Engineer: The target is a bacterial cupin, with this sequence: MDHDPLTAPIAGIETQDFVGAKIDSLAVGDARVKRMILPVGSRWSKGVKPIVGTEFCEHAHVGFLARGRFAGTYADGDTFDYQAPAIIAVDAGHDSWVEGDEEVVLIQFDFETETLERLGLTQRKRG

The starting binder is: MDREEVSEEEFEREASKLDFSEATPEEREKVLAILRLAKPMGKKIVRAMRRGLSMIVRRFAEERRR

Structure prediction before any mutation:
């Protein structure tokens, strides 16, 4: 049984379960860093879309793929396909999934949505 | 290929580049715990994550001024 530093609890951060994924989040003002642990078979349009109701994921992902293969499609038909270890940059407006037989461990930054809300600005994209 | 785990000494060198002058000890601990997640991914990724975390660290003082 191996100790796994990529998935071990982070001191001072509470882990949340969401649609089978485990999410650790540190939010500071308009900025957030998250670790997401996505099980094999995870797909945004399968698990998250029914809850949030948008056509595509509206969150950009700028971060680091520590384990697994993270793939997806944009609304315009473009695709992405990252294999760990990798630095990732994925724009809003995508579907995404865990490819292959390994869980995905993703550490990502999320700056945009809460900044707009705090400044009284409205996102102009569909919701 | 930077797959070799970053040593504790190299980690501390990178971590020292974060400006915690306006952070509480608790805030500093959380940021450093997150940076440690990058150690197994190699030097390039530790450096990139430190750069991203520096943007988070700048927010501590800004948030308190609100």
């Amino acid at each position: 049984m191996d100790h796994d530093p990529l998935t071990a609890p982070i001191a001072g951060i509470e882990t949340q379960d969401f649609v089978g994924a485990k999410i650790d989040s540190l939010a500071v003002g308009d900025a957030r860093v998250k670790r997401m642990i996505l099980p094999v078979g995870s797909r945004w349009s399968k698990g998250v879309k029914p809850i949030v109701g948008t056509e595509f994921c509206e969150h950009a992902h700028v971060g680091f793929l520590a384990r697994g293969r993270f793939a997806g499609t944009y609304a315009d038909g473009d695709t992405f396909d990252y294999q760990a270890p990798a630095i990732i940059a994925v724009d809003a407006g995508h579907d995404s999934w865990v490819e292959g037989d390994e869980e995905v461990v993703l550490i990502q930054f999320d700056f945009e949505t809460e900044t707009l809300e705090r400044l009284g600005l409205t996102q102009r994209k569909r919701g | 290929m930077d797959r070799e785990e970053v040593s504790e000494e190299e980690f501390e060198r990178e971590a020292s580049k974060l400006d915690f002058s306006e952070a509480t000890p608790e805030e500093r601990e959380k940021v450093l715990a997150i940076l440690r997640l990058a150690k197994p991914m190699g030097k390039k990724i530790v450096r990139a994550m430190r750069r991203g975390l520096s943007m988070i660290v700048r927010r501590f003082a800004e948030e308190r001024r609100r």

Analyst: All structures and binding changes here are computed predictions, not experimental observations.

Engineer: What does Met49→Arg do, in the binder's third helix?

Analyst: Predicted affinity falls. A hydrophobic side chain becomes charged, but neither design has a reliable placement on the target, so contacts cannot explain the result.

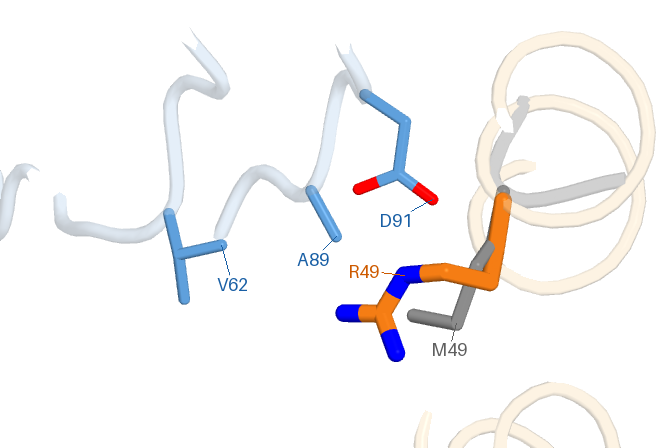
Met49→Arg with target Val62, Ala89 and Asp91 in blue, the old side chain gray and the new one orange, with the old binder overlaid on the new pose. These views use one predicted model apiece and draw its polar contacts as dashes; the description keeps to bonds found in a majority of the models.

Engineer: And Lys30→Asp, in the second helix?

Analyst: It falls below the start in predicted affinity. The charge is reversed, but the binding geometry is too uncertain to name a partner for either residue.

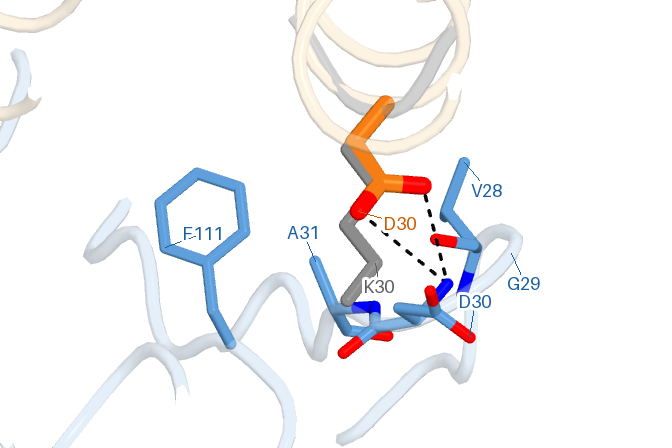
Lys30→Asp with target Val28, Asp30 and Phe111, the old binder overlaid on the new pose.

Engineer: What about Leu37→Ile/Gly52→Phe, one in each of those helices?

Analyst: Predicted affinity falls again. One edit moves a branch toward the backbone and the other adds a ring. With no trustworthy pose, the cause stays open.

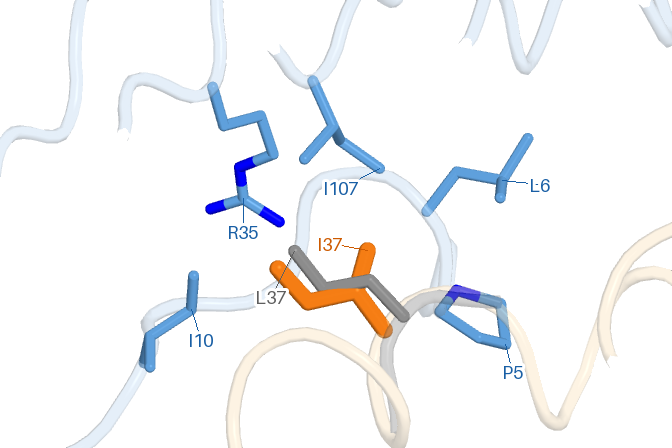
Leu37→Ile with target Leu6, Ile10 and Ile107.

Engineer: How does Leu53→Gln/Arg59→Gly fare, in the third helix?

Analyst: The pair lowers predicted affinity. Glutamine is more polar than leucine and glycine tends to loosen helices, so either could contribute, but there are no dependable contacts to compare.

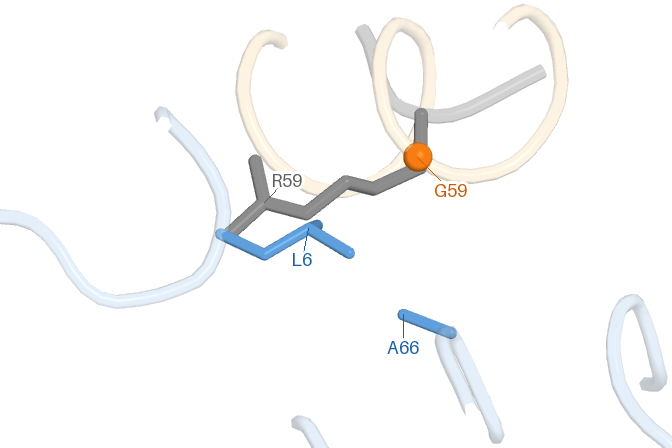
Arg59→Gly with target Leu6 and Ala66, the old binder overlaid on the new pose.

Engineer: And Arg3→Met/Arg66→Asp, in the binder's end loops?

Analyst: Predicted affinity falls, so the start remains the running best. The binder becomes more negative, but its placement is still unresolved and offers no explanation.

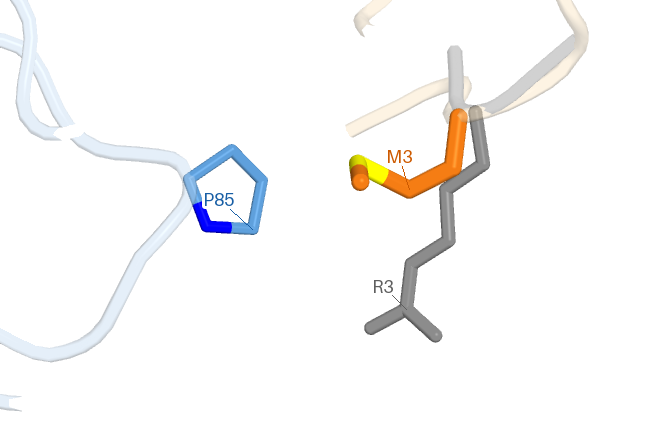
Arg3→Met with target Pro85.

Engineer: What happens with Ala48→Phe, in the third helix?

Analyst: Predicted affinity rises sharply. Where the alanine design has no reliable pose, Phe48 settles against target Gly63, Ile87, Phe109 and Leu121. The ring probably anchors the helix by filling a hydrophobic patch that a methyl group cannot span. This variant becomes the running best.

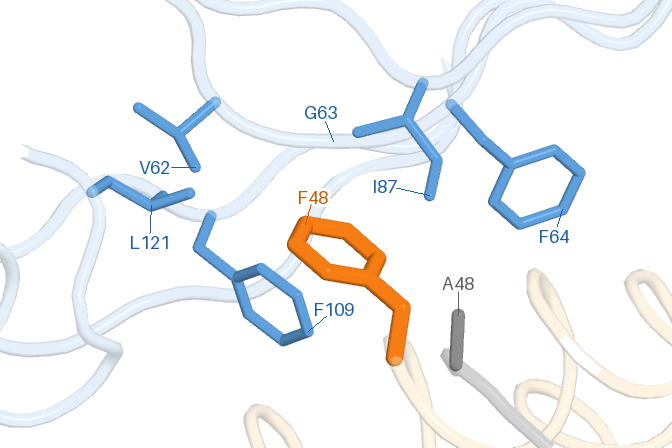
Ala48→Phe with target Gly63, Ile87, Phe109 and Leu121.

Engineer: On that design, what does Ile34→Phe/Met41→Phe do in the second helix?

Analyst: Predicted affinity rises, and both edits carry forward. Binder position 34 keeps target Val33 and trades Leu26 for Ile10, Ile13, Lys34 and Arg35. Position 41 keeps target Leu6, Phe64 and Ala66 and adds Pro85. Meanwhile, binder Ala38 and Met49 lose target Phe64, and binder Lys44 loses target Ile87. Broader ring packing may outweigh those losses, though this variant alone cannot say which edit matters.

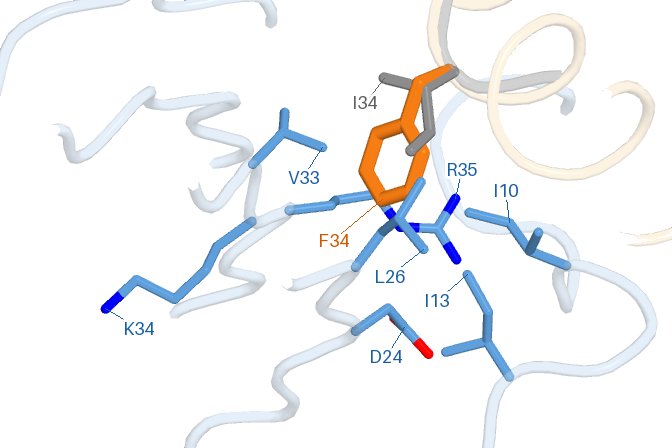
Ile34→Phe with target Ile10, Ile13, Leu26 and Val33.

Engineer: What if one is reversed, with Phe34→Ile?

Analyst: Predicted affinity holds about level. Isoleucine returns to target Leu26 and Val33, giving up the ring's wider contacts at little cost. That points to Met41→Phe as the source of the previous gain. The running best keeps Phe34.

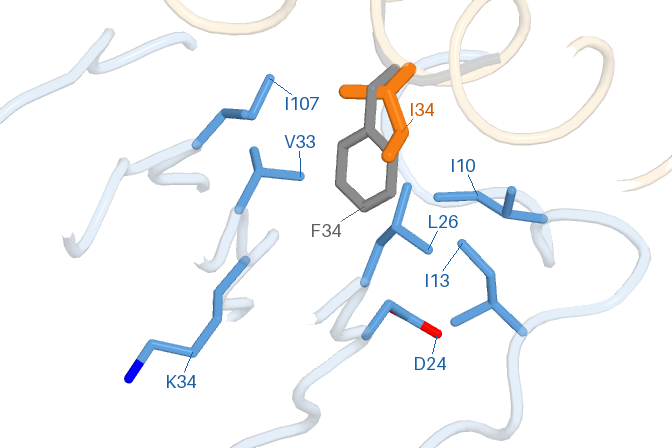
Phe34→Ile with target Ile10, Ile13, Leu26 and Val33.

Engineer: How about Arg59→Val, late in the third helix?

Analyst: Here predicted affinity falls. Valine still touches target Val28 and Ala31, but the arginine's salt bridge to target Asp30 is gone. That charge pairing probably accounts for the difference, and binder Arg59 stays.

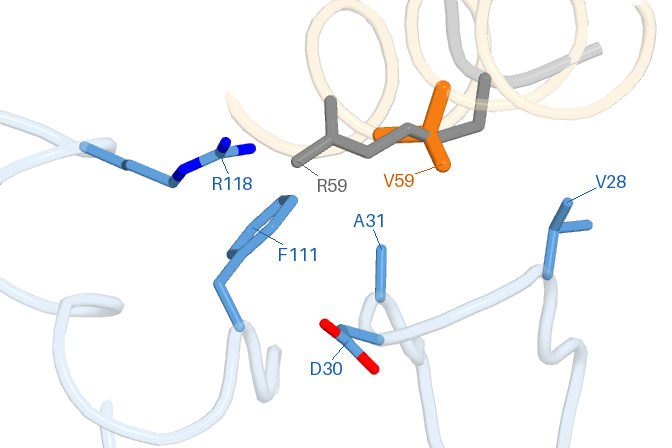
Arg59→Val with target Val28, Asp30 and Ala31.

Engineer: And a smaller side chain at binder position 34, Phe34→Val?

Analyst: There is little change in predicted affinity. Valine reaches only target Val33, and binder Leu37 loses target Leu6. The ring's extra contacts seem dispensable, though the running best stays as it is.

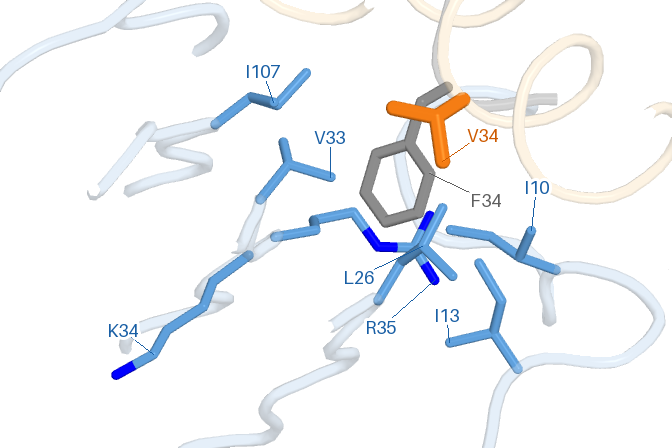
Phe34→Val with target Ile10, Ile13 and Val33.

Engineer: What comes of Ile45→Tyr/Phe60→Ile, both in the third helix?

Analyst: Predicted affinity rises, making this the running best. Tyr45 retains the isoleucine's contacts with target Phe64 and Ile87, adds Pro85 and Ala86, and hydrogen bonds to the Pro85 backbone. Position 60 rests on target Val28 either way. Binder Ala38 and Phe48 pick up target Phe64, and binder Lys44 regains target Ile87, while binder Ile56 and Glu63 lose target Phe111 and Gly29, respectively. Tyrosine plausibly suits a hydrophobic patch with an available backbone partner, but the two edits' shares cannot be separated.

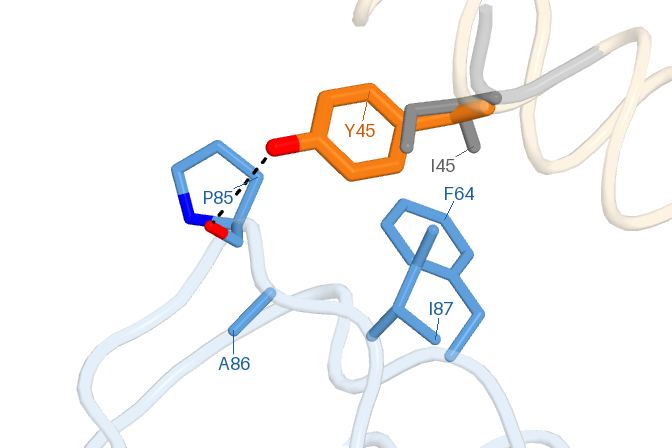
Ile45→Tyr with target Phe64, Pro85, Ala86 and Ile87.

Engineer: What about a tyrosine in the second helix, Leu37→Tyr?

Analyst: Predicted affinity falls. Tyrosine keeps target Leu6 and Ile107 and adds Ile10 and Arg35, hydrogen bonding to the latter. However, binder Ala38 loses target Phe64, and binder Arg58 comes near the like-charged target Arg118. The larger ring may shift the binder enough to cost more than its new contacts return.

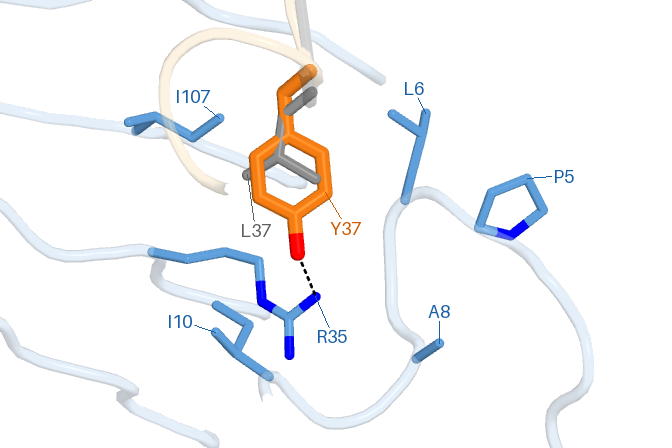
Leu37→Tyr with target Leu6, Ile10, Arg35 and Ile107.

Engineer: And Leu37→Ile by itself?

Analyst: That leaves predicted affinity about the same. Isoleucine holds target Ile107 but not Leu6, and binder Ala38 again loses target Phe64, so that loss alone is unlikely to explain the tyrosine result. A medium aliphatic side chain seems sufficient, and Leu37 stays.

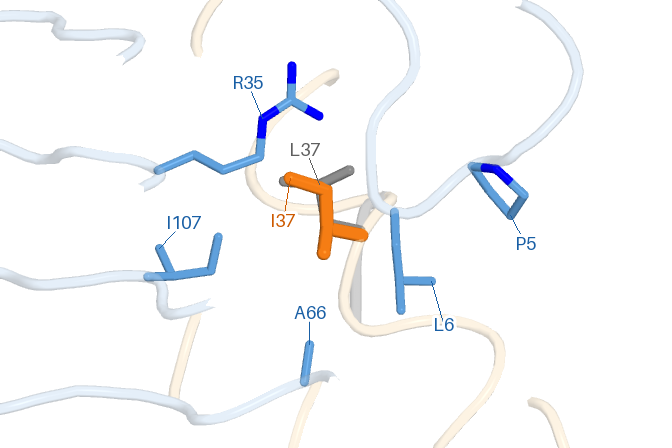
Leu37→Ile with target Leu6, Ala66 and Ile107.

Engineer: How does Phe34→Val fare now that the binder has Tyr45 and Ile60?

Analyst: Predicted affinity is again essentially unchanged. The ring lies against target Ile10, Ile13, Val33, Lys34, Arg35 and Ile107, whereas valine only grazes the hydrophobic members of that group. A position can evidently touch a broad surface while contributing little. Phe34 remains.

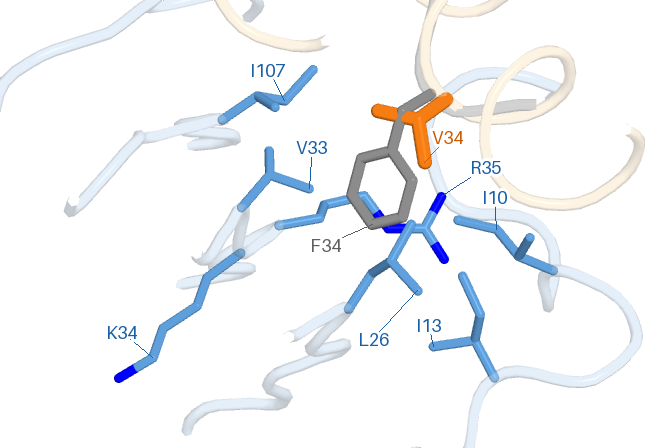
Phe34→Val with target Ile10, Ile13, Val33 and Ile107.

Engineer: What does Ile56→Phe/Ile60→Phe do in the third helix?

Analyst: Predicted affinity falls, so both isoleucines stay. Phe56 keeps target Leu26, Ala31, Arg32 and Val33 and adds Ala27 and Val28, while position 60 still meets Val28. Binder Glu63 regains target Gly29, but binder Arg51 loses target Leu119. Two rings may crowd around target Val28, though neither edit can be singled out.

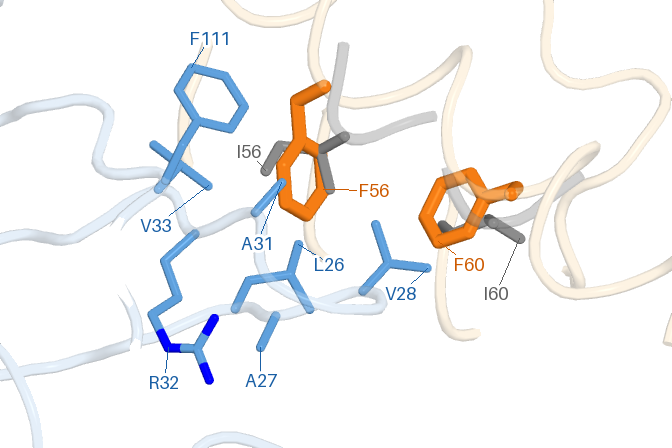
Ile56→Phe/Ile60→Phe with target Leu26, Ala27, Val28 and Val33.

Engineer: And Met49→Ile, earlier in that helix?

Analyst: Predicted affinity barely moves. Isoleucine keeps target Ile107 and Phe109 but loses Phe64. Binder Ala38, Lys44 and Phe48 also lose target Phe64, Ile87 and Phe109, respectively. The remaining hydrophobic packing appears adequate, and the running best retains Met49.

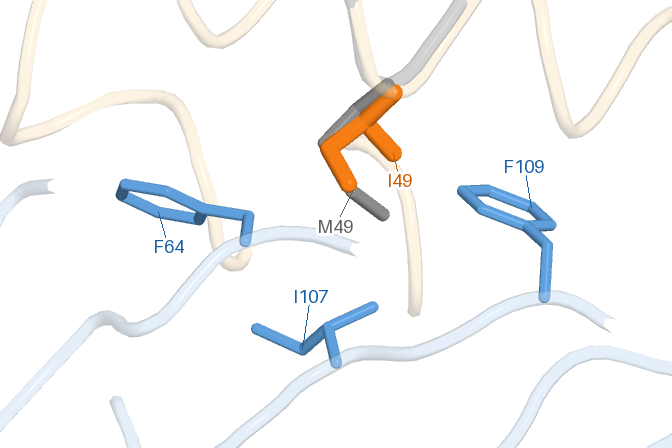
Met49→Ile with target Phe64, Ile107 and Phe109.

Engineer: What about Leu37→Ile/Arg51→Ile, across the two helices?

Analyst: With this pair, predicted affinity falls. Ile37 again keeps target Ile107 and loses Leu6, and position 51 touches target Leu119 before and after. Binder Phe48, Met55 and Ile56 even gain target Val62, Thr115 and Phe111, respectively. Since Leu37→Ile alone changes little, Arg51→Ile is the likelier cause, but the contacts do not show why.

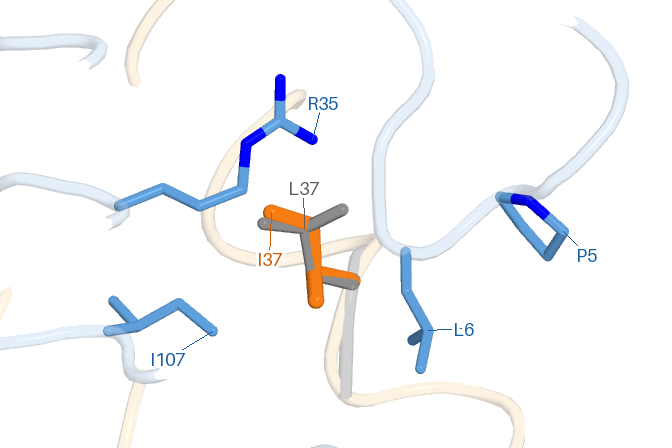
Leu37→Ile with target Pro5, Leu6, Arg35 and Ile107.

Engineer: Which design is best overall?

Analyst: The one carrying Ile34→Phe/Met41→Phe/Ile45→Tyr/Ala48→Phe/Phe60→Ile. Its predicted affinity is far above the start's, and its interface is modelled with confidence.

Its sequence is: MDREEVSEEEFEREASKLDFSEATPEEREKVLAFLRLAKPFGKKYVRFMRRGLSMIVRRIAEERRR

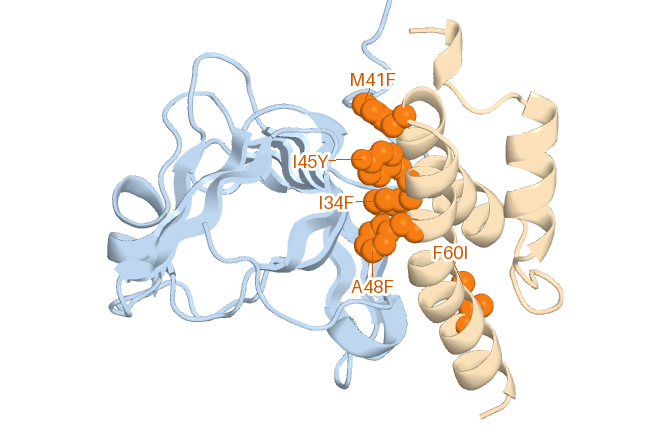
The whole complex, with the target pale blue, the binder pale orange and side chains that differ from the start as orange spheres.

Engineer: So what does this target want from a binder?

Analyst: The predictions favor aromatic side chains over the hydrophobic surface around target Phe64, Pro85, Ile87 and Phe109. Binder Phe48 has the clearest support, followed by Phe41. Tyr45, with its backbone hydrogen bond, is favored in combination with Ile60. They also favor arginine at binder position 59, paired with target Asp30, and probably at 51.

Elsewhere on the binder there is latitude among hydrophobic residues: phenylalanine, isoleucine or valine at 34, leucine or isoleucine at 37, and methionine or isoleucine at 49. The predictions argue against tyrosine at 37, phenylalanines at both 56 and 60, and giving up the salt bridge. Extra contacts alone do not ensure higher predicted affinity.